# Interface variants of a minibinder against a Sporosarcina YpoC-like protein

The starting design is a 70-residue helical minibinder that lays its second helix across a mostly helical face of a YpoC-like domain-containing protein from Sporosarcina, with its first helix adding contacts alongside. All structures and binding outcomes here are predicted, and none is measured.

Target sequence: MNQEELKESVRQTLELWSEQKPNLEKAYAVRDESRMLLLKPAIEQLERLIRQSGTEEHPHTNRIQYVLEPYNYTERIEFIKLQNTSHYALVQLTMLYDEVKKKAARLRVQR

Starting design: SEEALFAELSAELKKYAKLYKPKSEPYYEIMNLIFVMQYKAMEEGLSKAQIRTEFEKTKAKVLATVKANQ

The two are predicted to dock like this:
């Protein structure tokens, strides 16, 4: 995927997230029984966006990672999925979205 | 290196999380605190001294969680 296509995917994903986030915050605050059903699409959207960003070699570890990959992504996304009844799953998912937004904003500028 | 120090300190805090079953509330709280510390250190590019400061703040919160769940 080229950078223009990736930026459009980021914009679309963040737009969906901006609509989902208030509903998720309400659902988790009152421990709504359906909150995990609301969380699942937001997790999948973010995973898809990160996957679509493509891979690169990490400059310090030489490990292959996604261009938009948040720090410690594998462990954090697993925590969110396994602990999806906990408000901490929403806290961590919110942080991951913010990190991806920041990384995406830096793509063109850091040329 | 800062990465090596950070890994060591994170591993120390994870020992407290291991006192609890995965999927338990104390486990969630401790892991969340560790992840927040990790993010802050990496995003802000903290020095070793600043990493140790963030570790001590995080450890205090982890120990409070442990005490609350005795």
């Amino acid at each position: 995927m080229n950078q223009e296509e990736l930026k459009e995917s980021v914009r679309q994903t963040l737009e969906l997230w901006s609509e989902q986030k208030p509903n998720l915050e309400k659902a988790y605050a009152v421990r709504d029984e359906s909150r995990m059903l609301l969380l699942k699409p937001a997790i999948e959207q973010l995973e898809r966006l990160i996957r679509q960003s493509g891979t690169e070699e990490h400059p310090h570890t030489n490990r292959i990672q996604y261009v938009l990959e948040p720090y410690n992504y594998t462990e954090r996304i697993e925590f969110i999925k396994l602990q999806n009844t906990s408000h901490y799953a929403l806290v961590q998912l919110t942080m991951l979205y913010d990190e991806v937004k920041k990384k995406a904003a830096r793509l063109r500028v850091q040329r | 290196s800062e990465e090596a120090l950070f890994a060591e300190l994170s591993a120390e805090l994870k020992k407290y999380a291991k006192l609890y079953k995965p999927k338990s509330e104390p486990y969630y709280e401790i892991m969340n605190l560790i992840f927040v510390m990790q993010y802050k250190a990496m995003e802000e590019g903290l020095s070793k001294a600043q990493i140790r400061t963030e570790f001590e703040k995080t450890k205090a919160k982890v120990l409070a969680t442990v005490k609350a769940n005795q």

At the centre, binder Met31, Asn32 and Phe35 cover the surface around target Phe79, Tyr88 and Gln92. Binder Phe6, Gln38 and Met42 gather around Tyr71 in a target loop, while binder Tyr39 and Glu43 face a charged helical stretch. Each round makes one mutation in the template, the best design so far, which is initially the starting design.

## 1. Phe35Arg

Binder Phe35, in the second helix, rests against target Glu75, Arg76, Phe79 and Gln92. With arginine in its place, the modelled interaction gets weaker. No reliable bound arrangement emerges, but losing the ring and placing a positive charge near target Arg76 are both plausible costs.

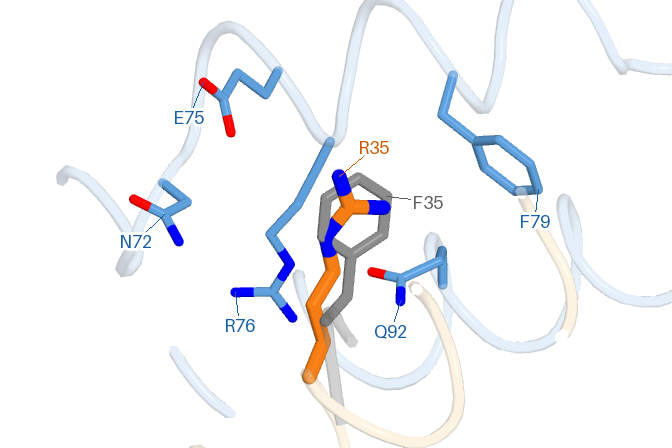
Phe35Arg near target Glu75, Arg76, Phe79 and Gln92, with the old side chain gray, the new one orange and target residues blue. Throughout, dashed lines are the polar contacts of just the one model drawn; only those that persist from model to model count as bonds in the text.

## 2. Tyr39Trp

One turn along, binder Tyr39 touches target Met95 and Glu99 and hydrogen-bonds to Lys102. Tryptophan leaves the modelled interaction about the same, and the template stands. The larger ring keeps both packing partners without the hydrogen bond, suggesting that this bond is dispensable.

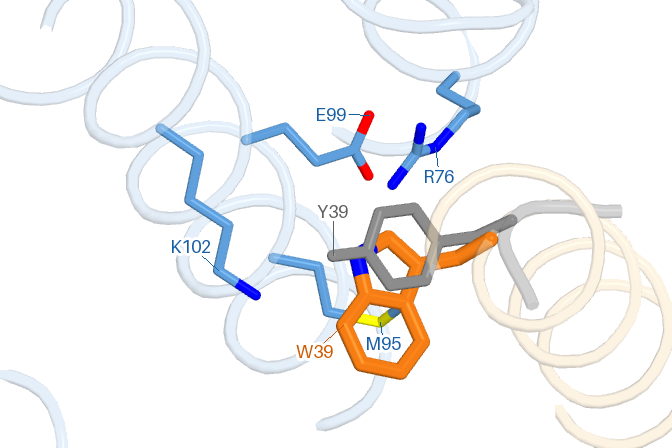
Tyr39Trp beside target Met95, Glu99 and Lys102.

## 3. Tyr39Lys

Lysine now replaces the same tyrosine, facing target Met95, Glu99 and Lys102. Again the modelled strength is essentially unchanged, so tyrosine stays. Lysine still lies against target Met95 and Glu99, and attraction to the glutamate may offset repulsion from nearby Lys102.

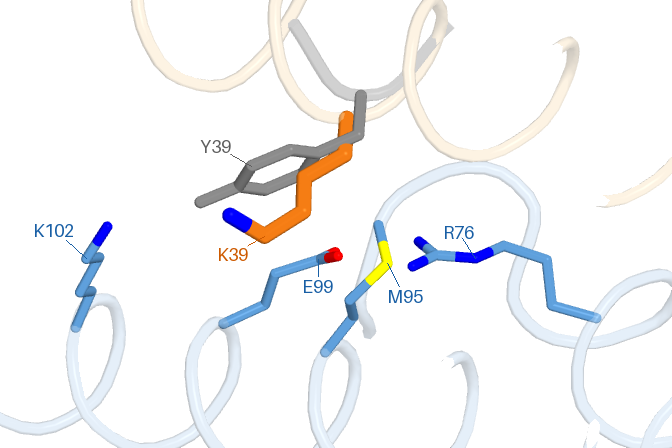
Tyr39Lys beside target Met95, Glu99 and Lys102.

## 4. Phe35Met

Flexible, nonpolar methionine replaces the binder ring that contacts target Glu75, Arg76, Phe79 and Gln92. The modelled interaction weakens, and phenylalanine is retained. The variant cannot be placed with confidence, which hints that this site needs a broad, rigid shape as well as hydrophobicity.

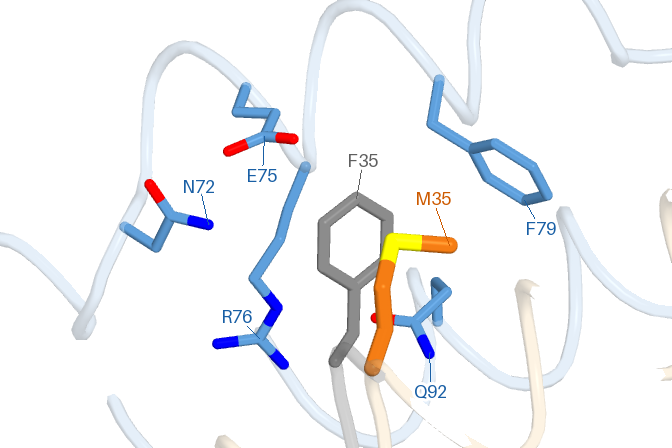
Phe35Met among target Glu75, Arg76, Phe79 and Gln92.

## 5. Asn32Leu

Binder Asn32 leans on target Tyr88 and hydrogen-bonds to Gln92. Substituting leucine gives a weaker modelled interaction and is not carried forward. Its position on the target is uncertain, but leucine cannot make the amide's hydrogen bond and may leave target Gln92 without a partner.

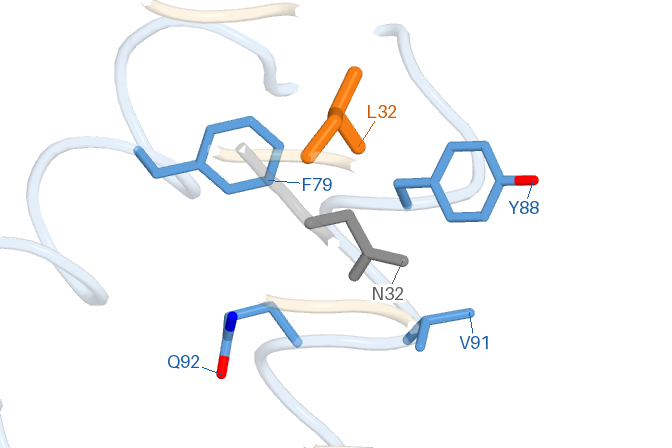
Asn32Leu near target Tyr88 and Gln92.

## 6. Phe6Leu

In the binder's first helix, Phe6 meets target Tyr71. Leucine makes the modelled interaction much stronger, and this variant becomes the template. Leu6 still touches the tyrosine, while the backbone of binder Pro22 gains a hydrogen bond to target Gln83. A smaller side chain may let the whole binder settle better, though the local contacts alone do not explain so large a gain.

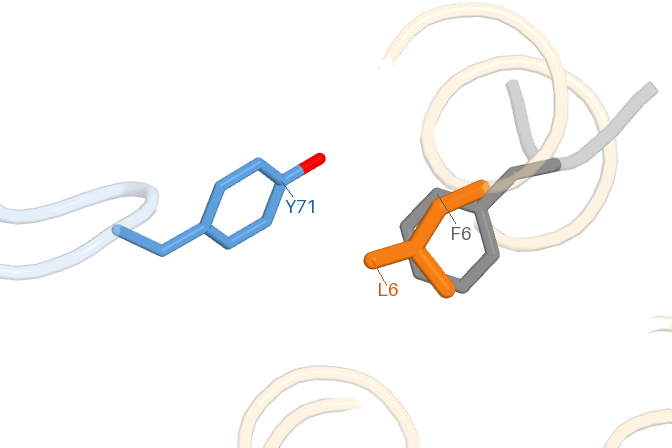
Phe6Leu next to target Tyr71.

## 7. Tyr39Phe

In the new template, binder Tyr39 contacts target Met95 and Glu99 and hydrogen-bonds to Asp98. Removing its hydroxyl weakens the modelled interaction, so the mutation is dropped. Phenylalanine preserves the packing but loses the bond, and a wholly nonpolar ring probably suits these acidic neighbours poorly.

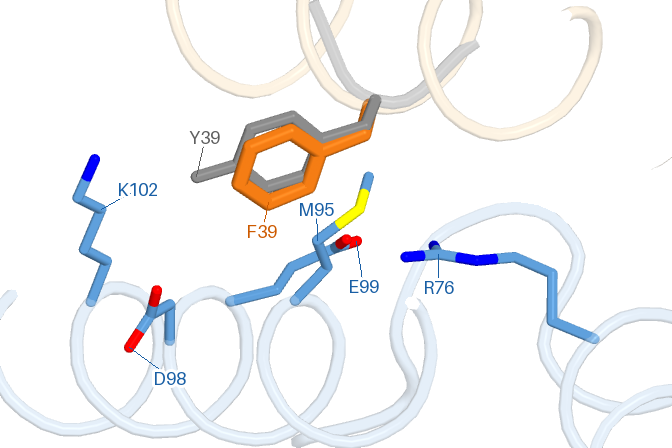
Tyr39Phe beside target Met95, Asp98 and Glu99.

## 8. Glu3Asp

Near the binder's N-terminus, Glu3 hydrogen-bonds to target His58. The modelled interaction is weaker with aspartate, and the template is kept. Asp3 only grazes target Tyr71, apparently too short to reach the histidine. Farther away, binder Pro22 loses its bond to target Gln83, and binder Tyr28 leaves target Ser86.

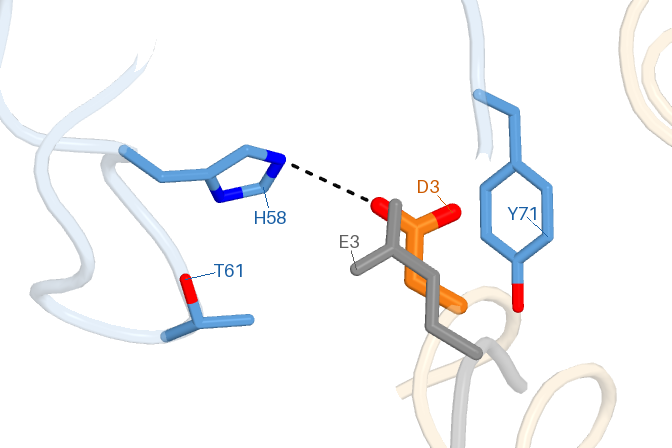
Glu3Asp with target His58, Thr61 and Tyr71.

## 9. Glu29Leu

Binder Glu29, early in the second helix, lies against target Tyr88. Changing it to leucine lowers the modelled strength, and glutamate remains. The tyrosine contact survives, but the bond from binder Pro22 to target Gln83 disappears, perhaps reflecting a shift in how the neighbouring loop sits.

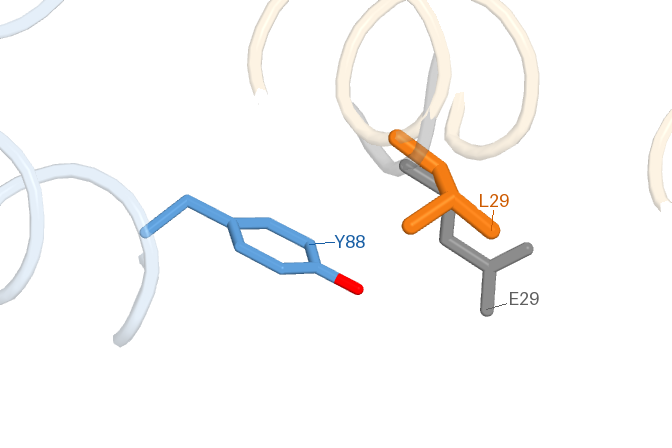
Glu29Leu next to target Tyr88.

## 10. Met42Leu

Binder Met42, late in the second helix, presses on target Tyr71. Leucine yields a weaker modelled interaction and is set aside. It keeps that contact, and binder Tyr28 even gains one with target Phe79, so the contacts offer no clear explanation.

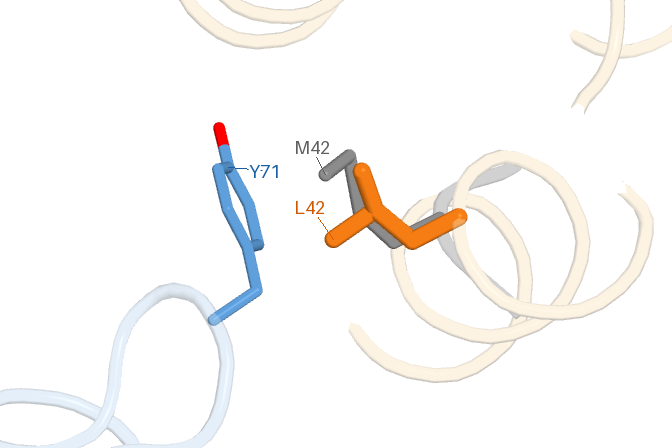
Met42Leu next to target Tyr71.

## 11. Phe35Asn

Small, polar asparagine takes the place of binder Phe35 amid target Glu75, Arg76, Phe79 and Gln92. The modelled interaction becomes much weaker, leaving the template as it is. As with arginine and methionine, no dependable complex is predicted, consistent with the aromatic ring anchoring the interface.

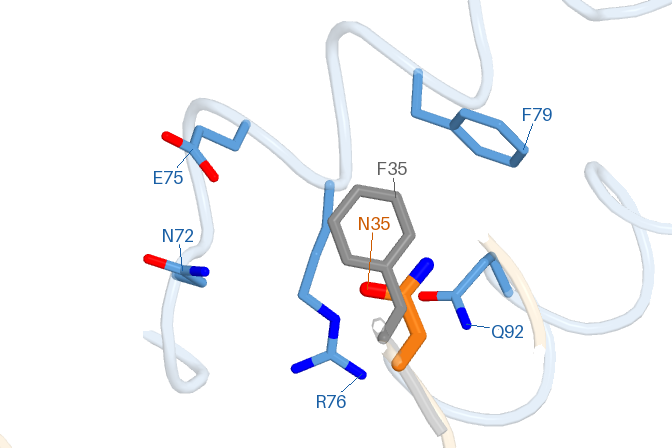
Phe35Asn among target Glu75, Arg76, Phe79 and Gln92.

## 12. Glu43Gln

Binder Glu43 pairs with target Arg106 in the starting design, but in the template it only brushes target Glu99 and Lys102. Glutamine strengthens the modelled interaction and joins Leu6 in the template. Gln43 settles against target Glu99, probably because the neutral amide removes repulsion between two acids.

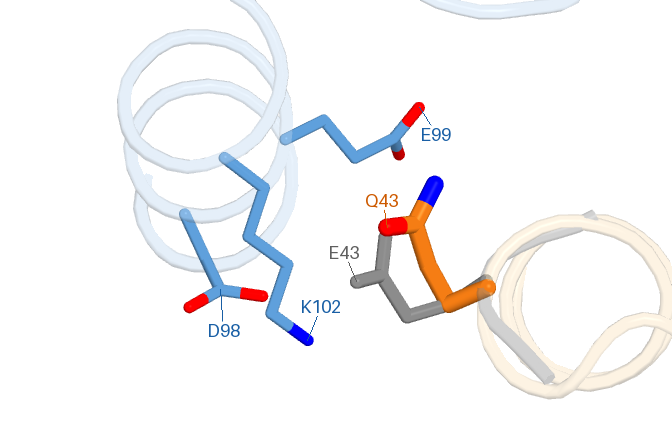
Glu43Gln near target Glu99 and Lys102.

## 13. Gln38Leu

Binder Gln38 reaches the target loop, touching Tyr71 and hydrogen-bonding to Asn72. With leucine, the modelled interaction weakens sharply, so glutamine stays. Leu38 scarcely reaches target Asn72, while binder Leu6 and Gln43 lose their respective contacts with target Tyr71 and Glu99. The amide may hold both helices in register with the target.

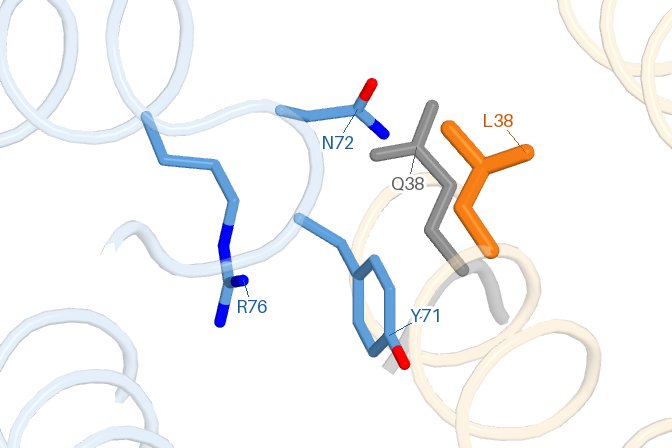
Gln38Leu beside target Tyr71 and Asn72.

## 14. Gln38Phe

This round exchanges the same glutamine, partner of target Tyr71 and Asn72, for phenylalanine. The result is a weaker modelled interaction and no change of template. The ring touches both loop residues but makes no hydrogen bond. Binder Glu3 and Leu6 lose target Tyr71, and binder Gln43 loses target Glu99, so bulk seems a poor substitute for the amide.

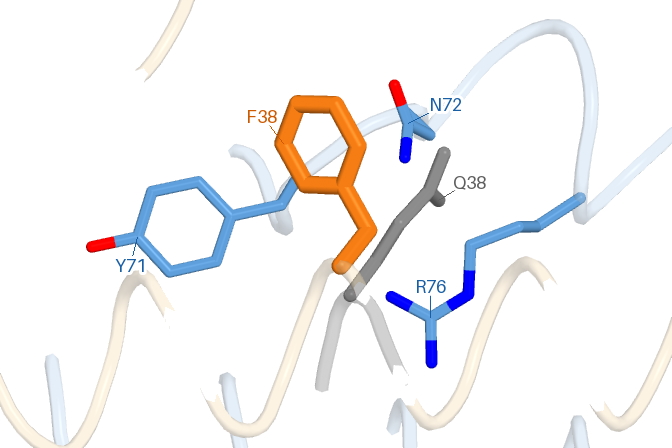
Gln38Phe beside target Tyr71 and Asn72.

## 15. Tyr39Ser

Binder Tyr39 now rests on target Met95 and Glu99 without a hydrogen bond. When it is cut back to serine, the modelled interaction gets stronger, and the mutation is carried forward. Ser39 gives up the packing and hydrogen-bonds to target Glu99. Although the templates differ, the variants here suggest that a hydrogen-bond donor matters more than size, since only phenylalanine lacks one.

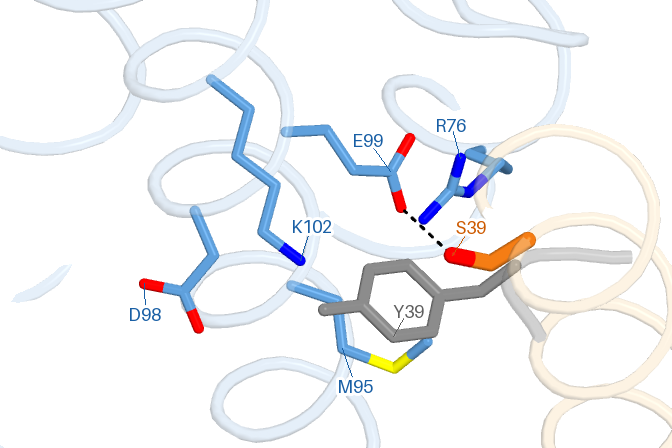
Tyr39Ser beside target Met95, Asp98 and Glu99.

## 16. Tyr28Gly

Near the start of the second helix, binder Tyr28 contacts target Gln83, Ser86 and Tyr88, with a hydrogen bond to Gln83. Removing the side chain strengthens the modelled interaction, and glycine enters the template.

Gly28 itself makes little contact, but the preceding binder loop engages: Pro22 and Lys23 meet target Leu82, and the backbone of binder Ser24 bonds to target Gln83. Clearing the ring probably lets this loop approach. That seems to outweigh losing binder Glu3's bond to target His58 and binder Gln38's packing against target Asn72.

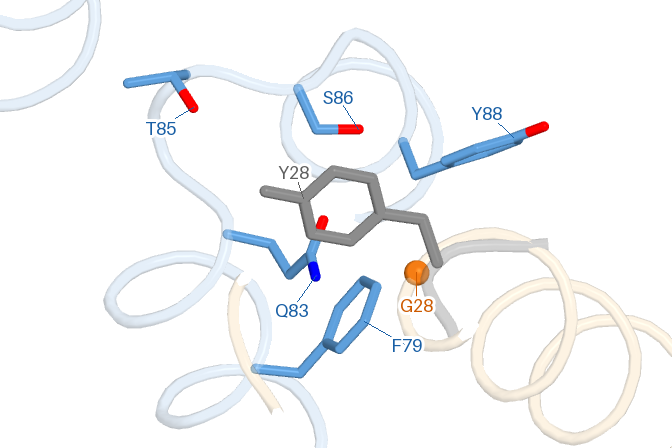
Tyr28Gly near target Phe79, Gln83, Ser86 and Tyr88.

## 17. Met42Gln

Glutamine replaces binder Met42, which still sits against target Tyr71. The modelled interaction holds roughly steady, and methionine is kept. Gln42 maintains the contact, while binder Gln43 gains a hydrogen bond to target Lys102 and binder Glu3 loses touch with target Tyr71. Given the leucine result, a long, flexible chain may matter more here than hydrophobicity.

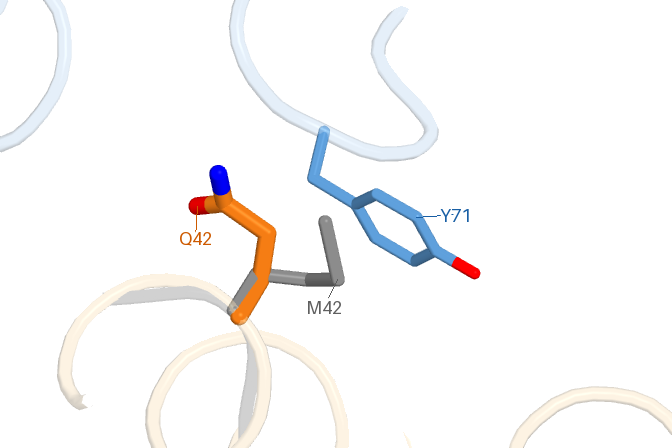
Met42Gln next to target Tyr71.

## 18. Tyr27Trp

Binder Tyr27, in the second helix, only skims target Phe79, Leu82 and Gln83. Tryptophan makes no appreciable difference to the modelled interaction and is not adopted. It packs against all three, and binder Gln38 regains packing with target Asn72, but binder Pro22 loses its hold on target Leu82 and Gln83. The gains and losses plausibly cancel.

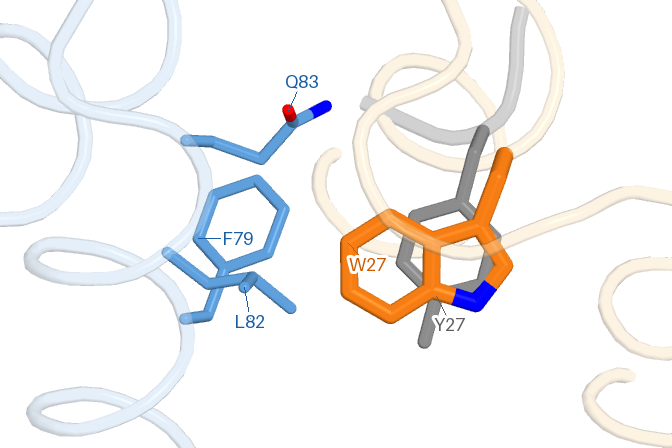
Tyr27Trp near target Phe79, Leu82 and Gln83.

## The resulting design and what the target wants

The best design is the round 16 template, Phe6Leu + Tyr28Gly + Tyr39Ser + Glu43Gln. Its interface is confidently predicted, and its modelled interaction is much stronger than that of the starting design.

Final sequence: SEEALLAELSAELKKYAKLYKPKSEPYGEIMNLIFVMQSKAMQEGLSKAQIRTEFEKTKAKVLATVKANQ

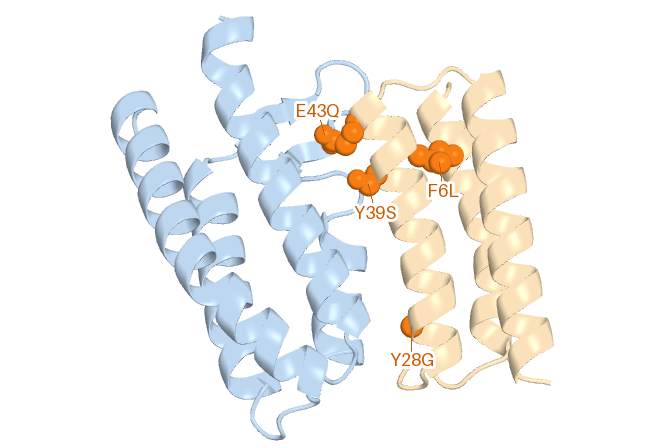
The final complex, with the target pale blue, the binder pale orange and side chains that differ from the start as orange spheres.

The predictions favor an interface carried by three binder residues: aromatic Phe35 against target Arg76 and Phe79, Asn32 bonded to target Gln92, and Gln38 bonded to target Asn72. Binder Lys14 adds a salt bridge to target Glu75, and binder Met31 and Val36 cover target Phe79 and Met95, though no mutation tests these contacts.

Around target Tyr71, the models prefer leucine to phenylalanine at binder position 6, and methionine or glutamine at 42. Near target Glu99, they favor a small hydrogen-bond donor at binder position 39 and a neutral amide at 43. Glycine at 28 appears to give the binder loop room to reach target Leu82 and Gln83.

They argue against replacing binder Phe35, making position 32, 38 or 39 purely nonpolar, shortening Glu3, or putting leucine at 29 or 42. Overall, predicted binding gains more from trimming selected bulky side chains and matching local polarity than from adding hydrophobic surface.